Student: The target is tRNA-specific adenosine deaminase 2 from Pancrustacea: MDWSIYMNKSLNLAKEALKAGEVPVGCIFVDNDGNILASGRNTVNETKNATRHAEINCIDIIIEDGLLEKLSTITVVVTVEPCIMCAAMLTNIGCTKIIYGCANDRFGGCGTVLMVPGLEKLKVQGDFYGNQSMDLLKQFYKGQNPNAPKNKVKRKAIKL

The starting nanobody, numbered sequentially, is: QVQLVESGGGLVQSGDSLRLSCTASGRIFRDSNFGWYRQAPGKRRELVADISRLESTAYADSVKGRFTISRDNTKDTVYLQMNSLKPEDTAVYYCNAREYYGRPNYWGKGTQVTVSS

Modelled complex:
């Protein structure tokens, strides 16, 4: 299966997150037939909820749509390595594969900081369009947060 | 209910162009993301082009630079302009609509594209 179109769509979602003042992370859930079952972006700042990563928002869509039985067939295509929380959740829902863009140096749960228990049973591919993903993160952390006061822009540590 | 009707398929020679159309009925067009999938005989269905409700586009590597997806919200129609067609582009092309972040998919019945060498 050609995963490039799904990663490009996830990158477009990450760009939307950047414009909305969010950490630029986008995510697509894809079934074994190539159908898009969920797509989402980071919404931590707009919801004021630290758990609202792109992956978690995709899981919520699956639950709301009544697609729980399909969780075991999902490949996750996400622009940044899932954090420890998201990696644990993805392992627990039983997805078959994780494809991610750039590593998450601060909180990566797929091997960068640690490998969450059970992840070894999944196929994990990193560094897929990693430069494009990293460029978006750099744009966000140059202290240009659209939700911040204009005269108070500060460089922030990378968070996901 | 949402109905998607594809048109514009046909038999063409290698190097030719075709323009596929997908017209949506019902009230969901403006809030939907659309994709063009194709399925060749004996192969899995694959997503080749996608356009969001905000007109952000994505393409499979196999068609990038040759295919262009676009939408006309005044006609409730999504287009796939296919240039420099190759025999490997031969497939049934399906229009797909998703109302919000991949909520229930709607599918057209497909239109045949055949590219002879």
């Amino acid at each position: 299966m050609d995963w490039s179109i799904y990663m490009n769509k996830s990158l477009n979602l990450a760009k939307e997150a950047l414009k909305a003042g969010e950490v630029p992370v986008g995510c697509i859930f894809v079934d074994n037939d190539g159908n898009i079952l969920a797509s989402g972006r980071n919404t931590v700042n707009e919801t004021k909820n630290a758990t609202r990563h792109a992956e978690i928002n995709c899981i919520d869509i699956i639950i709301e749509d009544g697609l729980l039985e399909k969780l075991s067939t999902i490949t996750v295509v996400v622009t940044v390595e899932p954090c420890i929380m998201c990696a644990a959740m993805l392992t627990n829902i039983g997805c078959t594969k994780i494809i991610y863009g750039c590593a998450n140096d601060r909180f990566g749960g797929c091997g960068t900081v640690l490998m969450v228990p059970g992840l070894e049973k999944l196929k994990v591919q990193g560094d897929f369009y990693g430069n494009q993903s990293m460029d978006l993160l750099k744009q966000f952390y140059k202290g240009q947060n659209p939700n911040a006061p204009k005269n108070k822009v500060k460089r922030k540590a990378i968070k996901l | 209910q949402v109905q998607l009707v594809e048109s514009g398929g046909g038999l063409v020679q290698s190097g030719d162009s075709l323009r596929l159309s997908c017209t949506a009925s019902g009230r969901i067009f403006r809030d939907s993301n659309f994709g063009w999938y194709r399925q060749a005989p004996g192969k899995r269905r694959e997503l080749v082009a996608d356009i969001s409700r905000l007109e952000s586009t994505a393409y499979a590597d196999s068609v990038k630079g040759r295919f262009t997806i676009s939408r006309d919200n005044t006609k409730d129609t999504v287009y796939l302009q296919m240039n420099s067609l190759k025999p490997e582009d031969t497939a049934v092309y399906y229009c797909n609509a998703r109302e919000y972040y991949g909520r229930p998919n709607y599918w057209g019945k497909g239109t045949q594209v055949t590219v002879s060498s």

Tutor: All structures and binding outcomes here are computed predictions, and none has been measured.

Student: What does Y59W+Y101S+R103K do to the nanobody?

Tutor: It is a poorer predicted binder, with no reliable pose. In the starting design, Y59 only grazes the target, but CDR3's Y101 packs against target S39, G40 and I61, and R103 forms salt bridges with target E64 and D65. Disturbing those contacts may matter, though no single mutation can be blamed.

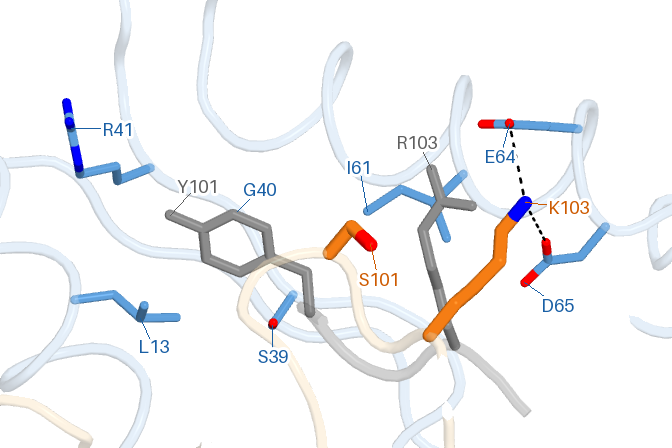
Y101S and R103K near target S39, I61, E64 and D65, with old side chains gray, new ones orange and target residues blue. Each close-up shows one of several predicted models, with close polar atoms joined by dashes; the text follows the consensus of the predictions, so the two can differ.

Student: And S56K+T57S+R98K?

Tutor: A large predicted loss. In CDR2, S56 rests against target N12 and T57's backbone hydrogen-bonds to it, while R98 in CDR3 packs on target I36, close to positively charged K9. Lysine keeps the charge at 98 and adds another at 56, but without a dependable pose the cause stays open.

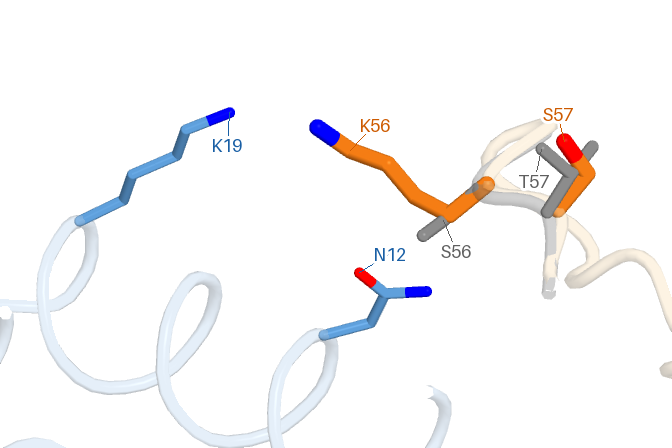
S56K and T57S laid onto the earlier pose, beside target N12 and K19.

Student: What about Y59I alone?

Tutor: Predicted binding is essentially unchanged. Either side chain just brushes target I5 and N8, so the ring seems to contribute little. Neighbouring A58 loses its packing on target K9 at no evident cost. We keep the starting design as the baseline.

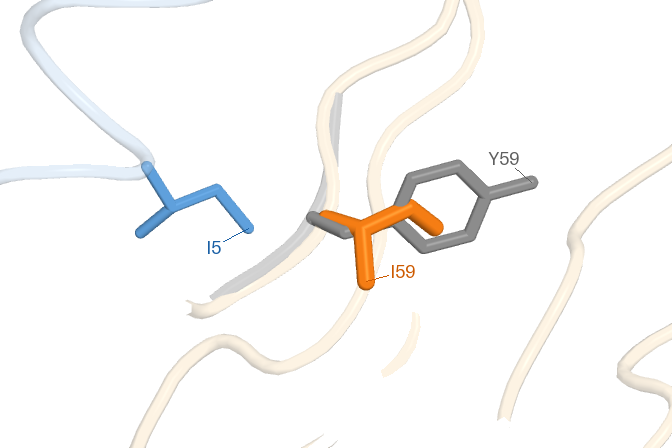
Y59I beside target I5.

Student: How does Y101F+R103Y+P104E+N105D fare?

Tutor: The modelled interface deteriorates sharply, leaving no trustworthy pose. The mutant removes the arginine that pairs with target E64 and D65 and adds two acids, one replacing P104, which skims D65. Charge repulsion is a plausible explanation.

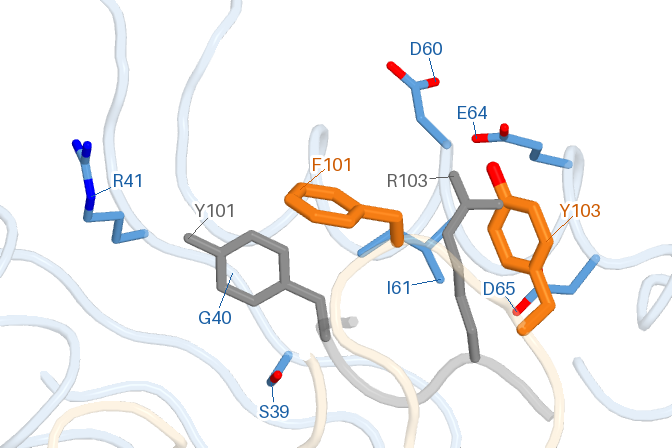
R103Y and Y101F laid onto the earlier pose, near target S39, I61, E64 and D65.

Student: What happens with Y101G?

Tutor: It is a better predicted binder and becomes the baseline. Tyrosine's packing and its backbone hydrogen bond to target S39 give way to faint contacts with target L37, A38, S39 and I61. Those contacts don't explain the gain. Glycine may let the loop adopt a more comfortable backbone shape.

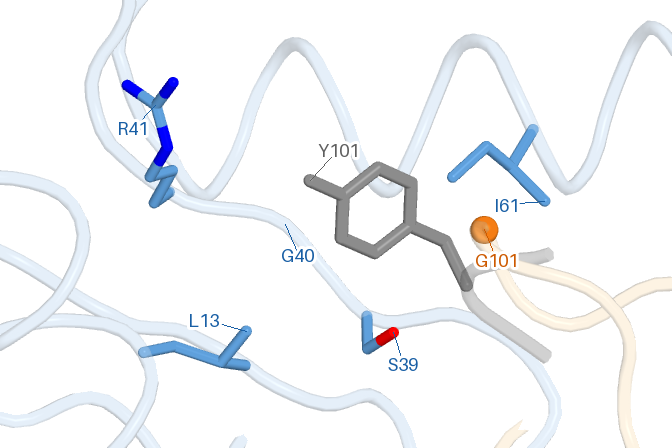
Y101G near target S39, G40 and I61.

Student: Next, N33D+Y100R+P104T?

Tutor: A large predicted gain, and all three carry forward. None of the old residues holds a steady target contact, and neither does R100 or T104. D33 in CDR1, however, forms a salt bridge with target K9, which the binder's D50 also engages. A second acid at that lysine is the likeliest explanation, although the mutation is not tested alone.

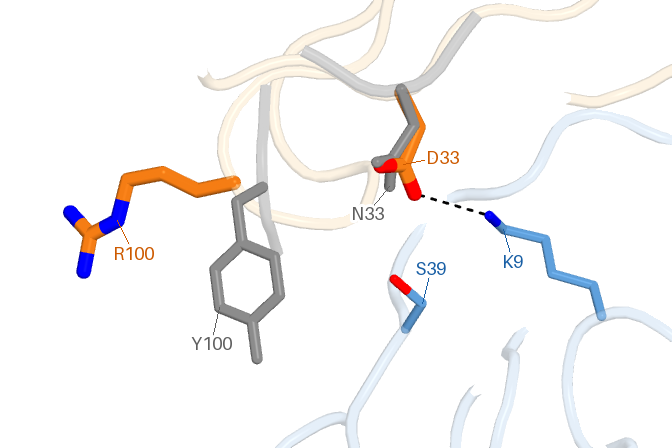
N33D and Y100R with target K9 and S39.

Student: And S52T+L54Y+S56G+R98L?

Tutor: The modelled interface improves, making this the baseline. T52 hydrogen-bonds to target E16, which serine only brushed, and Y54 packs on E16 as leucine did. G56 gives up most contact with target N12. L98 keeps the packing on target I36 while removing a positive charge near K9, which should ease repulsion. Framework Y37 also trades its hydrogen bond to target G34's backbone for one to I36's, and packs on N35. The four mutations share the credit.

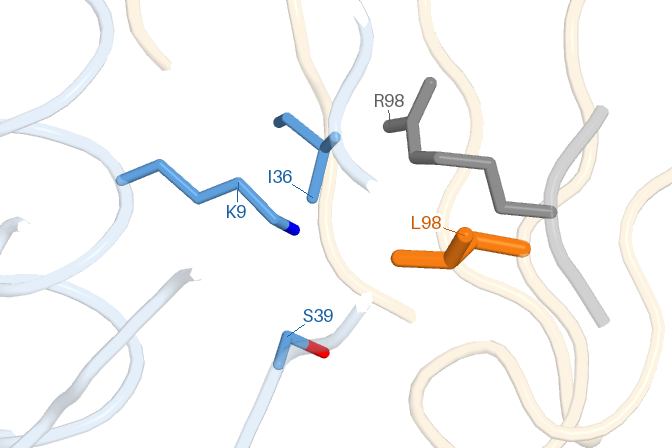
R98L with target K9, I36 and S39.

Student: What comes of D50I+G56L+A58N+R103Q?

Tutor: It is a much poorer predicted binder, with no credible pose. Isoleucine cannot replace D50's salt bridge to target K9, nor glutamine R103's to target E64. The mutant also enlarges G56 and A58, beside target N12 and N8. I suspect the lost charge pairs most.

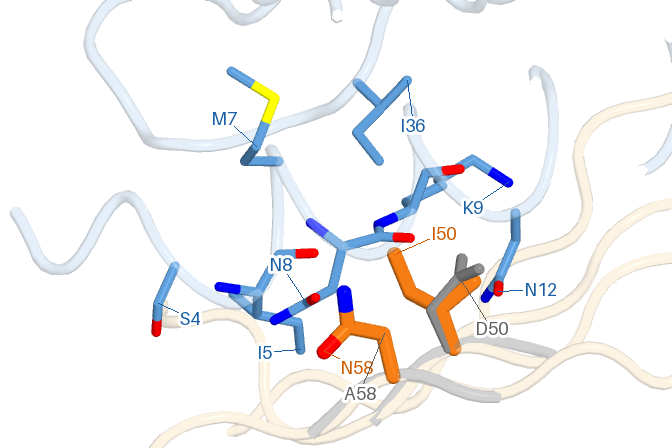
A58N and D50I laid onto the earlier pose, near target N8, K9 and N12.

Student: How about G56L+L98F+G101P+R103Q?

Tutor: A predicted loss. L56 gains packing on target N12 and K15, F98 reaches A38 as well as I36, and R100 pairs with target E16. However, in the baseline G101 shares a backbone hydrogen bond with target S39, and proline, lacking an amide hydrogen, makes no steady contact. Q103 bonds to S39's backbone but gives up the E64 salt bridge. The binder's T52 and Y37 also lose their bonds to E16 and I36. The new contacts apparently don't compensate.

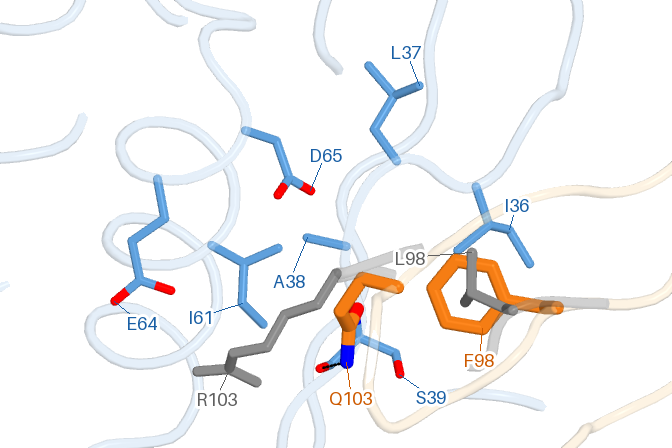
R103Q and L98F near target I36, A38, S39, I61 and E64.

Student: And G56Y+T57S+L98P+G101N?

Tutor: The modelled interface deteriorates. Y56 spreads over target N12, K15 and E16, and S57 retains the backbone bond to N12. But P98 lets go of target I36 and N101 of S39, while framework Y37 and R45 lose their contacts with target N35. Loosening along this stretch of the target probably outweighs the added packing.

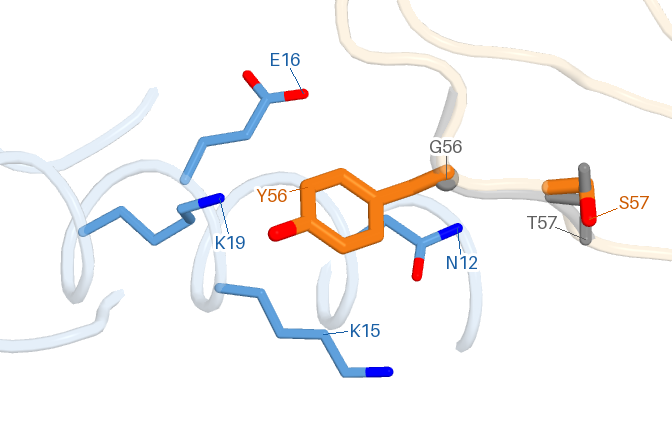
G56Y and T57S near target N12, K15 and E16.

Student: What does T52S+T57P+L98F give?

Tutor: A large predicted loss. P57 preserves the backbone bond to target N12, but S52 loses the hydrogen bond to E16, and F98 only grazes I36 and L37. The binder's D33 also parts from target K9, and Y37 shifts back to target G34. Together these suggest a less well seated binder, despite new packing by its E55 and A58.

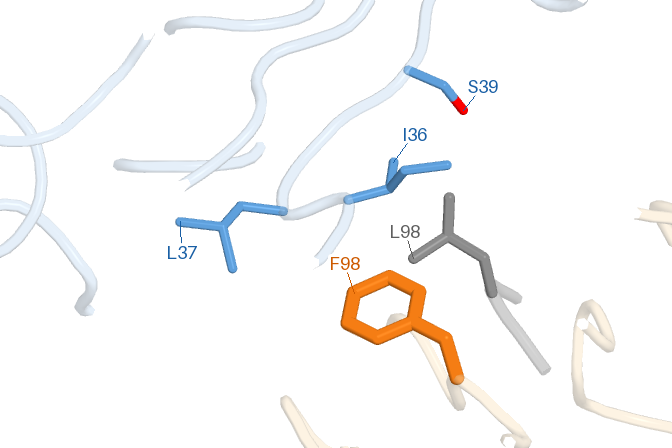
L98F near target I36, L37 and S39.

Student: What about D50E+Y54H+G102E?

Tutor: This is a far poorer predicted binder, and its pose is uncertain. E50 keeps the charge, but its extra length may fit badly against target K9. H54 alters the ring that lies on target E16, and E102 puts an acid where glycine skims target D65. Any of these could contribute.

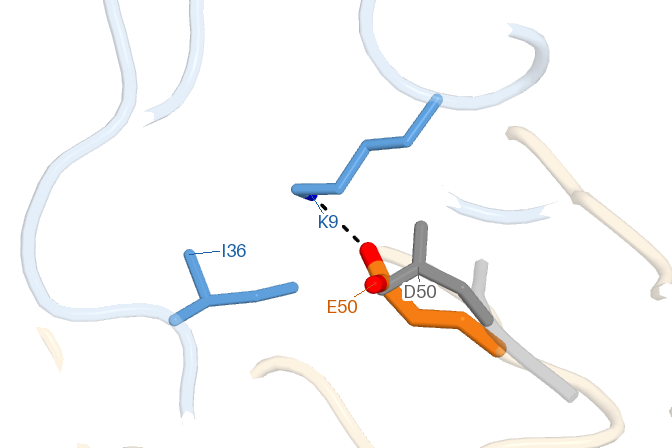
D50E with target K9 and I36.

Student: And G101L+G102A+N105L?

Tutor: A predicted loss. L105 packs on target L37, where asparagine only brushed I36, and framework R44 gains a salt bridge with target D33. Yet both replaced glycines lose their contacts, including the backbone bond to target S39, and the binder's R45 releases target N35. The loop may need its glycines to lie close.

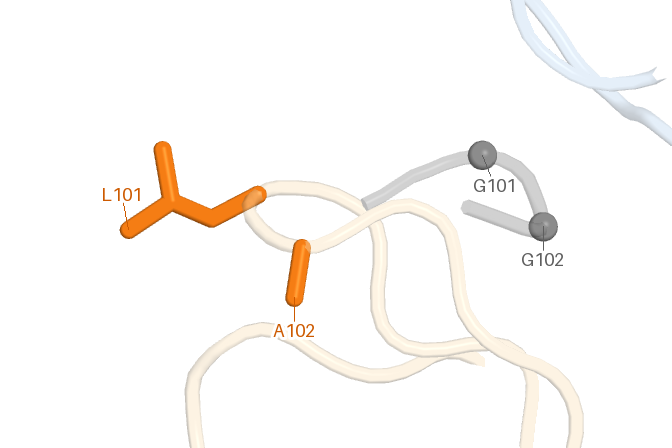
G101L and G102A, with the old binder laid onto the new pose and no target residue near enough to draw.

Student: How does Y54F+Y59K+G101V turn out?

Tutor: The modelled interface deteriorates. F54 still packs on target E16, and K59 touches target I5 as lightly as tyrosine did. V101 loses the S39 bond, and Y37 loses target N35 and I36, though the binder's N105 now bonds to I36's backbone. Position 101 is the main suspect, as each replacement of its glycine loses that bond, always alongside other mutations.

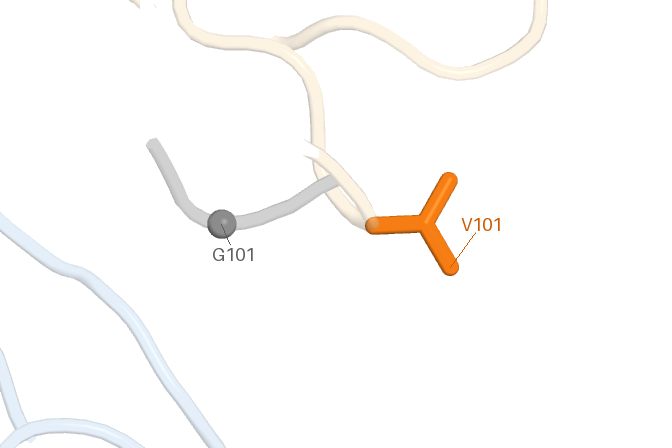
G101V, with the old binder laid onto the new pose and no target residue near enough to draw.

Student: What does T57W do?

Tutor: Predicted binding stays about level, so the baseline stands. The bond to target N12 uses the backbone, which presumably explains why it survives serine, proline and tryptophan. The binder's R45 loses its bond to target N35 with little apparent effect.

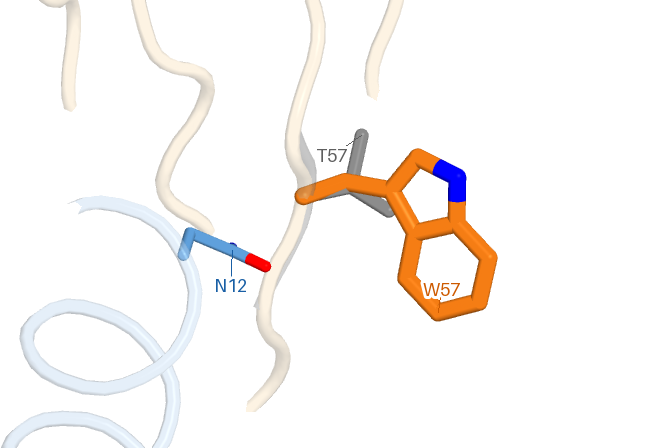
T57W beside target N12.

Student: Which design is best overall?

Tutor: The one carrying N33D+S52T+L54Y+S56G+R98L+Y100R+Y101G+P104T. It has a confidently modelled interface and is a far better predicted binder than the start: QVQLVESGGGLVQSGDSLRLSCTASGRIFRDSDFGWYRQAPGKRRELVADITRYEGTAYADSVKGRFTISRDNTKDTVYLQMNSLKPEDTAVYYCNALERGGRTNYWGKGTQVTVSS

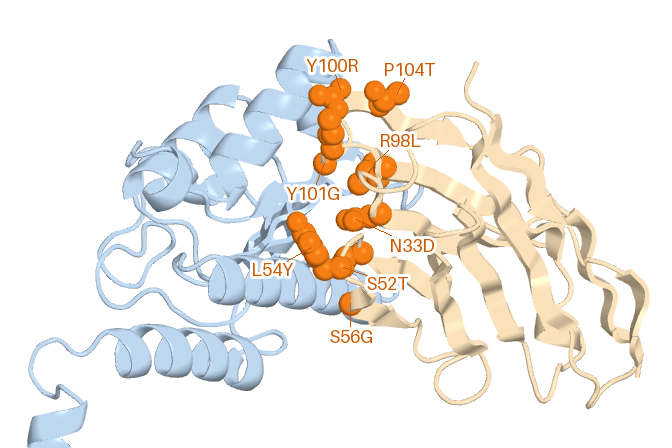
The final complex, with the target pale blue, the binder pale orange and side chains that differ from the start as orange spheres.

Student: So what does this target want from a binder?

Tutor: Along the target's first helix, the predictions favor aspartates at binder positions 33 and 50 for K9, and threonine at 52 with a packing side chain at 54 for E16. Along the target's N35 to S39 stretch, they favor an uncharged leucine at 98 against I36 and glycine at 101 beside S39. Arginine at 103 supplies a partner for target E64. The framework contributes too, with L47 on target I5 and Y6, and Y37, R45 and W107 around N35, though these are never varied. Positions 57 and 59 appear tolerant.

Mutants that add a side chain at 101 or 102, put acids into CDR3, enlarge 56 or replace D50 or R103 all fare worse in the predictions. Those warnings come from combined mutations, but they suggest that extra packing is seldom worth a lost charge pair or backbone bond.